The starting design was a 117-residue nanobody (VHH) directed at a Pumilibacter protein containing the C-terminal domain of the sporulation initiation factor Spo0A. It sat against a largely helical surface, touching it with all three CDR loops. Every structure and every verdict on binding here came from computational prediction, not from measurement.

Target sequence: MEKQVTRMTVQRLLISLGVTPKSNGYRYLTSAIMIKLEKRPGDVTMLRLCEQLGAENNATAASVERSMRFAIERAYNLNKLSGINDLFNAYVITKSPTLSDFIMYLVEYLDSFYQFDDLRIV

Starting design: QVQLVESGGGLVQSGDSLRLSCTASGRSVRFFSLGWYRQAPGKRRELVADIDFLGVINYADSVKGRFTISRDNTKDTVYLQMNSLKPEDTAVYYCNARLEPSGLEYWGKGTQVTVSS

Folding the sequences together gives this model.
């Protein structure tokens, strides 16, 4: 049976990695990952992503980016992002990841094991 | 290396309930998909239920509404609550732990469940 990716799926993954649900970064990361999952990444730059989220949330792109980055940095400093290494059984996180790398790791995992968009063509 | 130990099997009557437990040791299984499989004599091993680390649950059609899978990551343990047991539920029940990205997979030795009419 194939598993479906929902917003709840993404939220649970973020919580499991130490991104707290009370932050704007949590909400923005959830949406960013959902956007990346709906289409193959390749023509959605991080700048465009933050601009879209800003427009949808009455915030600047810079504010969106900073909120997401702070959420990631906090999870890293609390030693919670080592969960990515456990998930991949590999030493993937060796230092605080960039926003782009963090999103890429989570999208790659979800896309590999929750592949449910028949229109997703490489 | 992960070792899985099942418990809670036994002989019961039709309509009874049992609760199976499976405890992992060796490393944390917090990020593993955990599941229960069963094998009746002369049949292939079949999925009964699984639960991934994100809480996504799948059940075999034959057990939906009667069986409930759950996990407790603080104890590295997965449970199977089996209600309204039927003779056709008779099988050896195996615990499974799988870490999908790496392909790591572990099996328990199984616990016998026998349901008499």
């Amino acid at each position: 049976m194939e598993k479906q990716v929902t917003r709840m799926t993404v939220q649970r993954l973020l919580i499991s990695l130490g991104v707290t649900p009370k932050s704007n970064g949590y909400r923005y990361l959830t949406s960013a990952i959902m956007i990346k999952l709906e289409k193959r990444p390749g023509d959605v730059t991080m700048l465009r992503l933050c601009e879209q989220l800003g427009a949808e949330n009455n915030a600047t792109a810079a504010s969106v980016e900073r909120s997401m980055r702070f959420a990631i940095e906090r999870a890293y400093n609390l030693n919670k992002l080592s969960g990515i290494n456990d998930l991949f059984n590999a030493y993937v996180i060796t230092k605080s990841p960039t926003l782009s790398d963090f999103i890429m790791y989570l999208v790659e995992y979800l896309d590999s094991f929750y592949q449910f968009d028949d229109l997703r063509i490489v | 290396q992960v070792q899985l130990v099942e418990s809670g099997g036994g002989l019961v009557q039709s309509g009874d309930s049992l609760r199976l437990s499976c405890t992992a040791s060796g490393r944390s299984v917090r990020f593993f998909s955990l599941g229960w499989y069963r094998q009746a004599p002369g049949k292939r091993r079949e999925l009964v239920a699984d639960i991934d680390f994100l809480g996504v649950i799948n059940y075999a059609d034959s057990v939906k509404g009667r069986f409930t899978i759950s996990r407790d990551n603080t104890k590295d343990t997965v449970y199977l609550q089996m209600n309204s047991l039927k003779p056709e539920d008779t099988a050896v029940y195996y615990c499974n732990a799988r870490l999908e990205p790496s392909g790591l997979e572990y099996w328990g030795k199984g616990t016998q469940v026998t349901v008499s009419s």

Residues are numbered sequentially along each chain, not by an antibody scheme. In CDR1, Phe31 lay against target Leu17, Gly83, Asp86 and Leu87, while Arg27 and Arg30 hydrogen bonded to target Asn89 and the Ser16 backbone, respectively. CDR2 reached from the target's N-terminus to the patch around its Leu13, and CDR3 covered target Leu87 to Asn89, Tyr109 and Phe113. Each mutant was built on, and compared with, the best design so far, called the baseline.

Introducing D52E and Y59H, both in CDR2, gave a predicted decline in binding. The mutant could not be placed reliably on the target. Asp52 had formed a salt bridge with target Lys3 and a hydrogen bond to target Tyr114, whereas Tyr59 had no steady contact. Glutamate keeps the charge but is one carbon longer, which may have spoiled that geometry, though this mutant could not separate the substitutions.

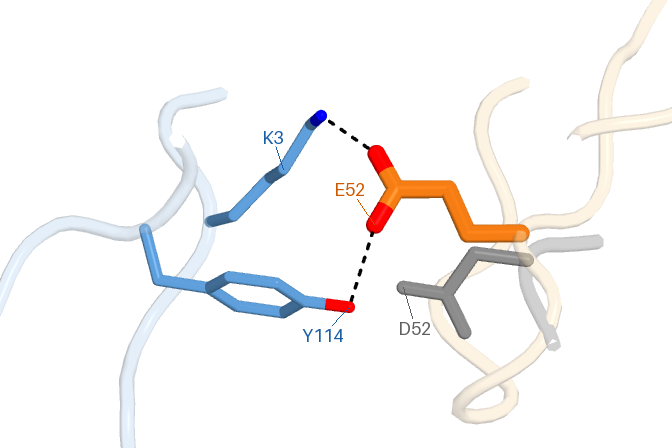
D52E beside target Lys3 and Tyr114, with the old side chain in gray, the new one in orange and target residues in blue. Here and below, any dashes link polar atoms that lie close in one sampled model; the discussion ignores those that don't recur across predictions.

With E100V in CDR3, the modelled complex seemed more loosely bound. Glu100 had rested against target Phe113, and with valine there no dependable pose emerged. A hydrophobic residue might look suited to an aromatic neighbor, but valine is short and branched, and perhaps the site needed glutamate's reach or charge.

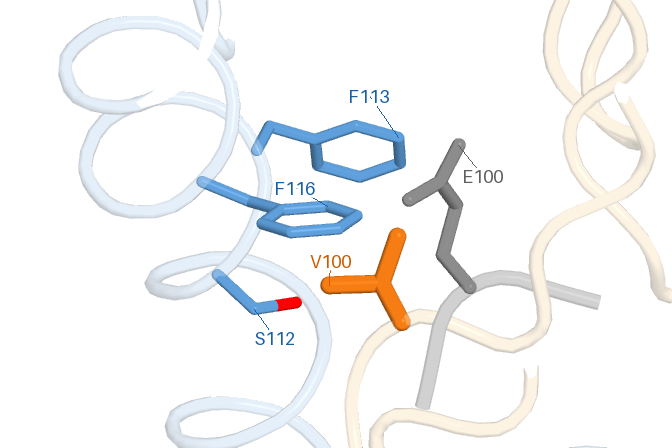
E100V with target Ser112, Phe113 and Phe116.

In the presence of R30G in CDR1 and L104I in CDR3, predicted binding appeared diminished. Arg30 had bonded to the backbone of target Ser16 and Leu104 had leaned on target Asn89, but the mutant's placement was too uncertain to read new contacts. Glycine can loosen a loop and isoleucine branches closer to the backbone than leucine, so either could have contributed.

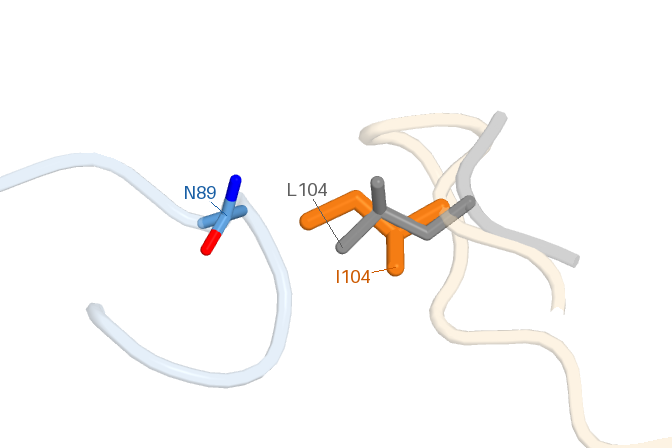
L104I next to target Asn89.

Carrying N58Q in CDR2 and P101A in CDR3, the binder was predicted to bind better than the baseline. Gln58 touched target Met1 as Asn58 had, and Ala101 took over proline's place against target Phe88, Tyr109 and Phe113. The unchanged partners did not explain the gain, which might reflect glutamine's longer reach or alanine's smaller size and freer backbone. Both substitutions entered the baseline.

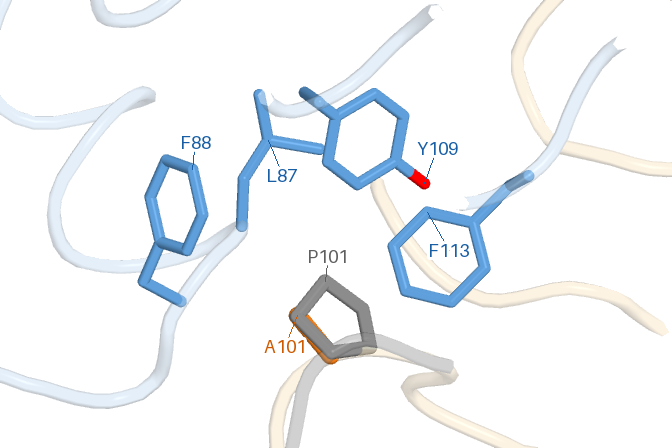
P101A among target Leu87, Phe88, Tyr109 and Phe113.

Once V29T was introduced in CDR1, the binder was modelled as neither appreciably tighter nor weaker. Neither side chain made steady contact with the target, so exchanging a methyl for a hydroxyl probably mattered little. The baseline kept Val29.

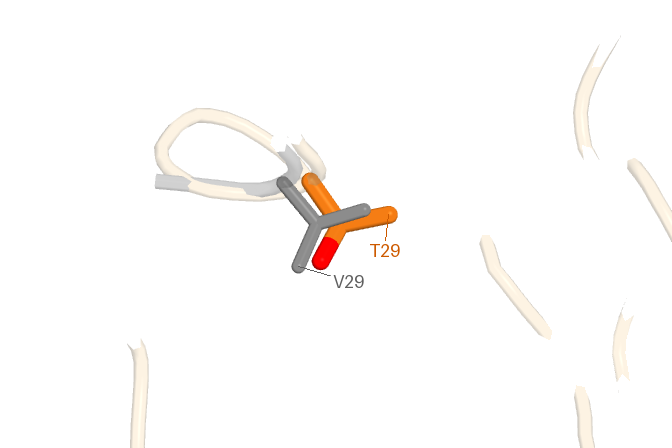
V29T, with no target residue close enough to be drawn.

Introducing L54M in CDR2 brought a decline in computed binding. Met54 still met target Arg12, Leu13 and Tyr114, but the backbone hydrogen bond that Leu54 had made to Arg12 was gone. Binder Arg30 also lost its bond to target Ser16, which binder Phe53 now touched. The flexible, unbranched methionine may have seated the loop less precisely than leucine, and it was not kept.

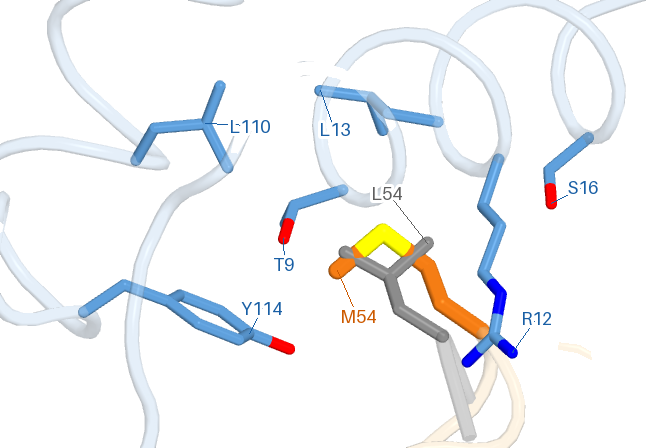
L54M with target Thr9, Arg12, Leu13, Ser16, Leu110 and Tyr114.

With R30K and F31W in CDR1, the predicted complex seemed more tightly bound. Lys30 only grazed target Ser16, giving up arginine's hydrogen bond. Trp31 retained phenylalanine's contacts with target Leu17, Gly83, Asp86 and Leu87, extended to Ser16, and hydrogen bonded to Asp86. Elsewhere, binder Val56 gained contact with target Tyr114 and binder Leu99 lost contact with target Asn89. The broader indole ring, with its NH donor, plausibly suited this greasy patch with an acidic rim, although it was never tested alone. The pair was carried forward.

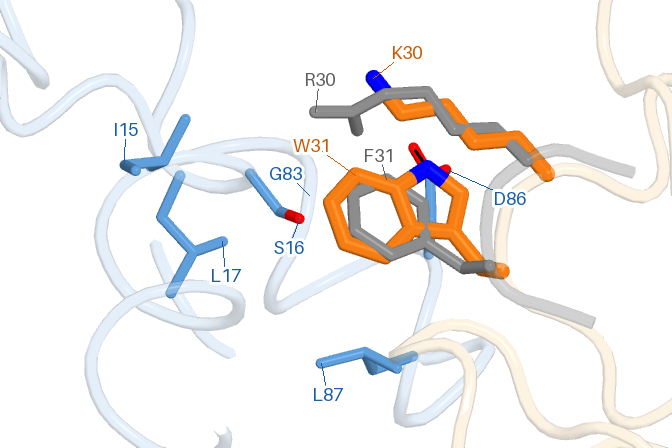
F31W and R30K with target Ile15, Ser16, Leu17, Gly83, Asp86 and Leu87.

In the presence of G55L in CDR2, modelled binding appeared enhanced. Gly55 had hardly reached target Arg12, whereas Leu55 lay against it, and neighboring Leu54 picked up target Thr9. Arginine has a long aliphatic stem beneath its charged tip, and leucine probably helped by covering surface that glycine left open. This mutant became the baseline.

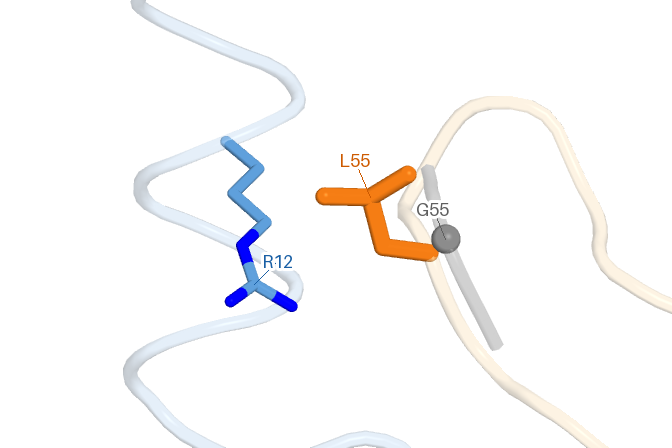
G55L beside target Arg12.

Carrying F53Y and L54S in CDR2, the binder was greatly impaired in predicted binding relative to the baseline. No trustworthy pose was found. Phe53 had nestled against target Leu13, Leu87 and Tyr109, and Leu54 against target Thr9, Arg12, Leu13 and Tyr114. Both substitutions brought a hydroxyl to a largely nonpolar patch, and serine also removed bulk, which likely made burial less rewarding.

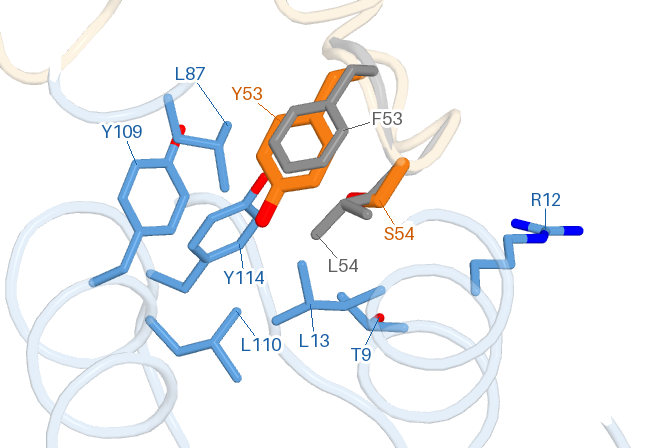
F53Y and L54S laid onto the earlier design's pose, with target Thr9, Arg12, Leu13, Leu87, Tyr109 and Tyr114.

Once L99V and A101V were introduced in CDR3, the binder became a much weaker one in the prediction. Leu99 had rested on target Leu87, but the shorter Val99 merely brushed target Asp86, Leu87 and Asn89. Val101 met the same target aromatics as alanine, namely Phe88, Tyr109 and Phe113. Lost reach at 99 was the visible change, though crowding by the branched side chain at 101 may also have counted.

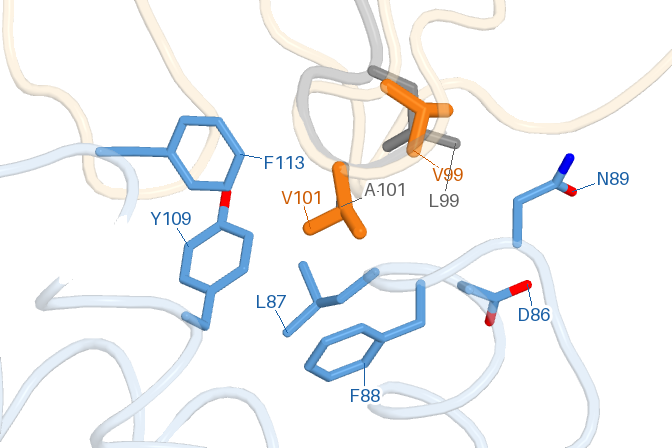
A101V and L99V with target Asp86, Leu87, Phe88, Asn89, Tyr109 and Phe113.

Introducing L54Y in CDR2 and L104F in CDR3 produced a steep decline in predicted binding. The model could not settle on a placement. Rings had replaced the leucine beside target Arg12 and Leu13 and the leucine against target Asn89, and either may have been too bulky for its site.

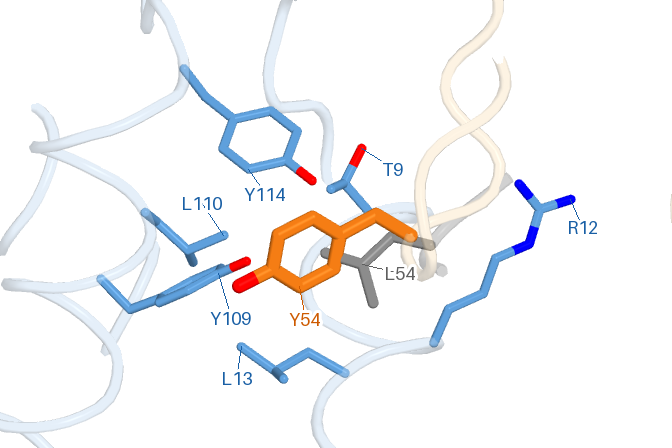
L54Y laid onto the earlier design's pose, with target Thr9, Arg12, Leu13, Tyr109, Leu110 and Tyr114.

With D52S and L54Y in CDR2, the computed complex seemed far more loosely bound. Its geometry was again uncertain. Serine could not reproduce the salt bridge from Asp52 to target Lys3, and tyrosine had to fit where Leu54 had sat, so the loop may have lost both a charged and a hydrophobic anchor.

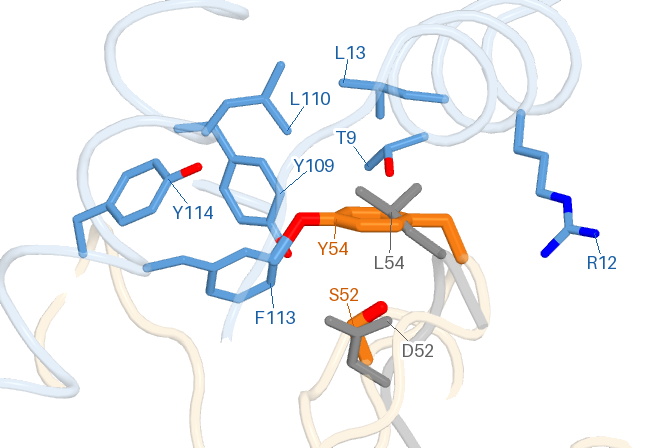
L54Y and D52S with target Thr9, Arg12, Leu13, Phe113 and Tyr114.

In the presence of L54Y in CDR2 and L104D in CDR3, predicted binding appeared sharply diminished. No convincing pose resulted. Aspartate put a charge where Leu104 had offered target Asn89 a nonpolar surface. Tyr54 had now fared badly with three different partners, which suggested it was the shared problem without clearing any of them.

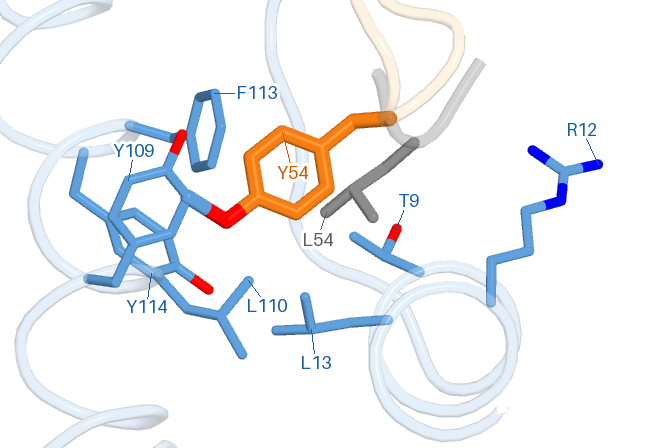
L54Y with target Thr9, Arg12, Leu13, Tyr109, Phe113 and Tyr114.

Carrying D52K and L54I in CDR2, the binder was impaired in modelled binding compared with the baseline. Its pose shifted. Lys52 lay against target Phe113, without aspartate's bonds to target Lys3 and Tyr114. Ile54 kept target Thr9, Arg12 and Leu13, but traded Tyr114 for Phe113 and lost the backbone hydrogen bond. Binder Phe53 gained target Ser16, and binder Val56 gained target Gln4 and Thr9. Meanwhile Trp31 lost its contact with target Ser16 and its bond to Asp86, and Leu55 left target Arg12. Repulsion between Lys52 and target Lys3 was a plausible cause, as was isoleucine's different shape.

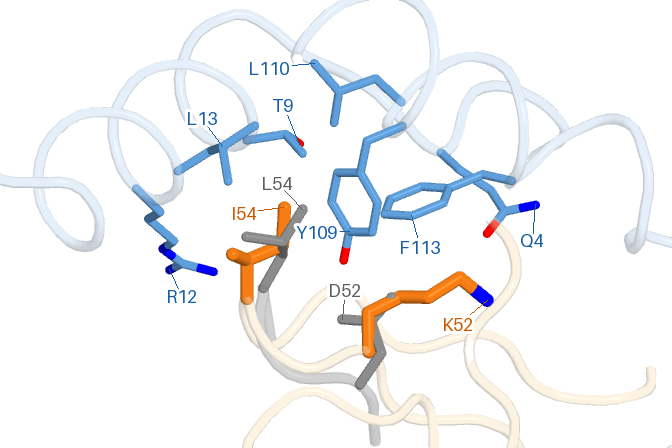
L54I and D52K with target Gln4, Thr9, Arg12, Leu13 and Phe113.

Once F53I and L54S were introduced in CDR2, the binder was predicted to be far weaker. It adopted a different pose, with Ile53 against target Pro41 and Ser54 making no lasting contact. Shrinking both side chains presumably left too little to hold the loop at the patch around target Leu13.

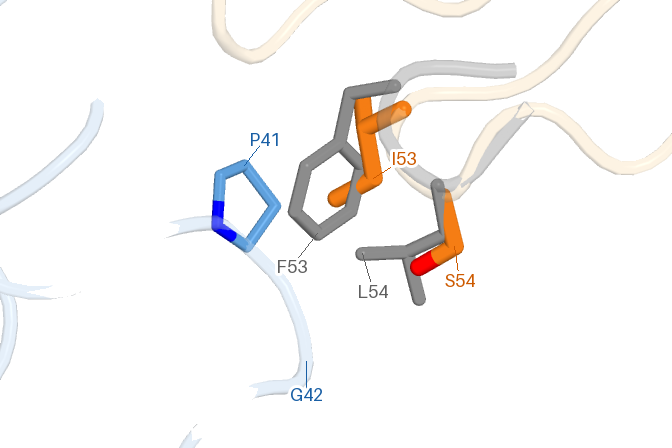
L54S and F53I with the old binder laid onto the new pose, beside target Pro41 and Gly42.

Introducing Y59H alone in CDR2 gave essentially no shift in predicted binding. Tyr59 had just skimmed target Met1, His59 made no steady contact, and binder Gln58 lost a hydrogen bond to the Met1 backbone. The baseline kept tyrosine. This tolerance pointed to D52E as the likelier cause of the first mutant's decline, although the baseline had changed in between.

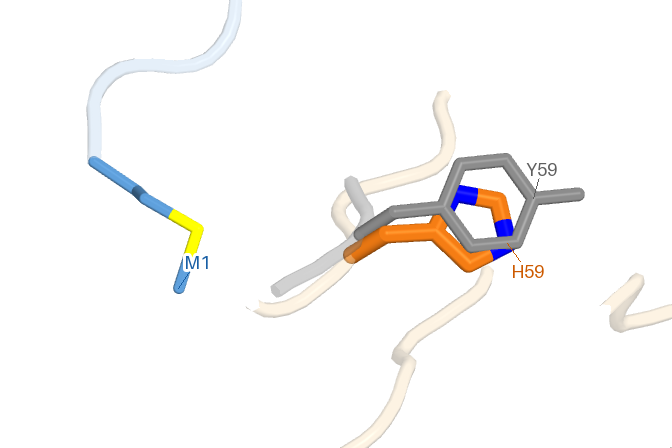
Y59H near target Met1.

The best design overall was the G55L mutant, which also carried R30K, F31W, N58Q and P101A. It was predicted to bind far better than the starting design, and its interface was modelled with confidence.

Final design: QVQLVESGGGLVQSGDSLRLSCTASGRSVKWFSLGWYRQAPGKRRELVADIDFLLVIQYADSVKGRFTISRDNTKDTVYLQMNSLKPEDTAVYYCNARLEASGLEYWGKGTQVTVSS

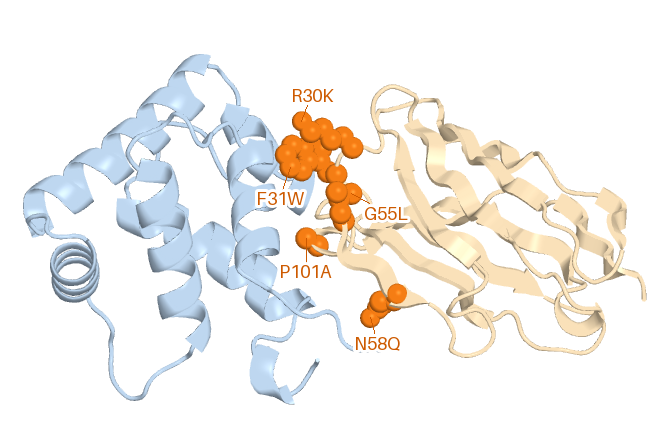
The whole final complex, with the target in pale blue, the binder in pale orange and the side chains that differ from the start as orange spheres.

For this target, the predictions favored a hydrophobic center with well-placed polar contacts around it. Binder Phe53 and Leu54 covered the patch around target Leu13, and Leu55 added a nonpolar side chain against target Arg12. Position 31 suited a large aromatic able to hydrogen bond to target Asp86. In CDR3, the preferred arrangement had leucines at 99 and 104 against target Leu87 and Asn89, and a small alanine at 101 among target Phe88, Tyr109 and Phe113. At the target's N-terminus, the final model had the acids Asp52 and Glu100 both forming salt bridges with Lys3, and Gln58 bonding to the backbone of Met1 and Glu2.

The predictions argued against replacing Leu54, even with methionine, and against valine at 100. With less certainty, since these substitutions came in pairs, they also disfavored lengthening, neutralizing or reversing the acid at 52, replacing Phe53 or Leu104, putting glycine at 30, and putting valines at 99 and 101. The conservative changes at 29 and 59, which had little or no contact with the target, made little predicted difference.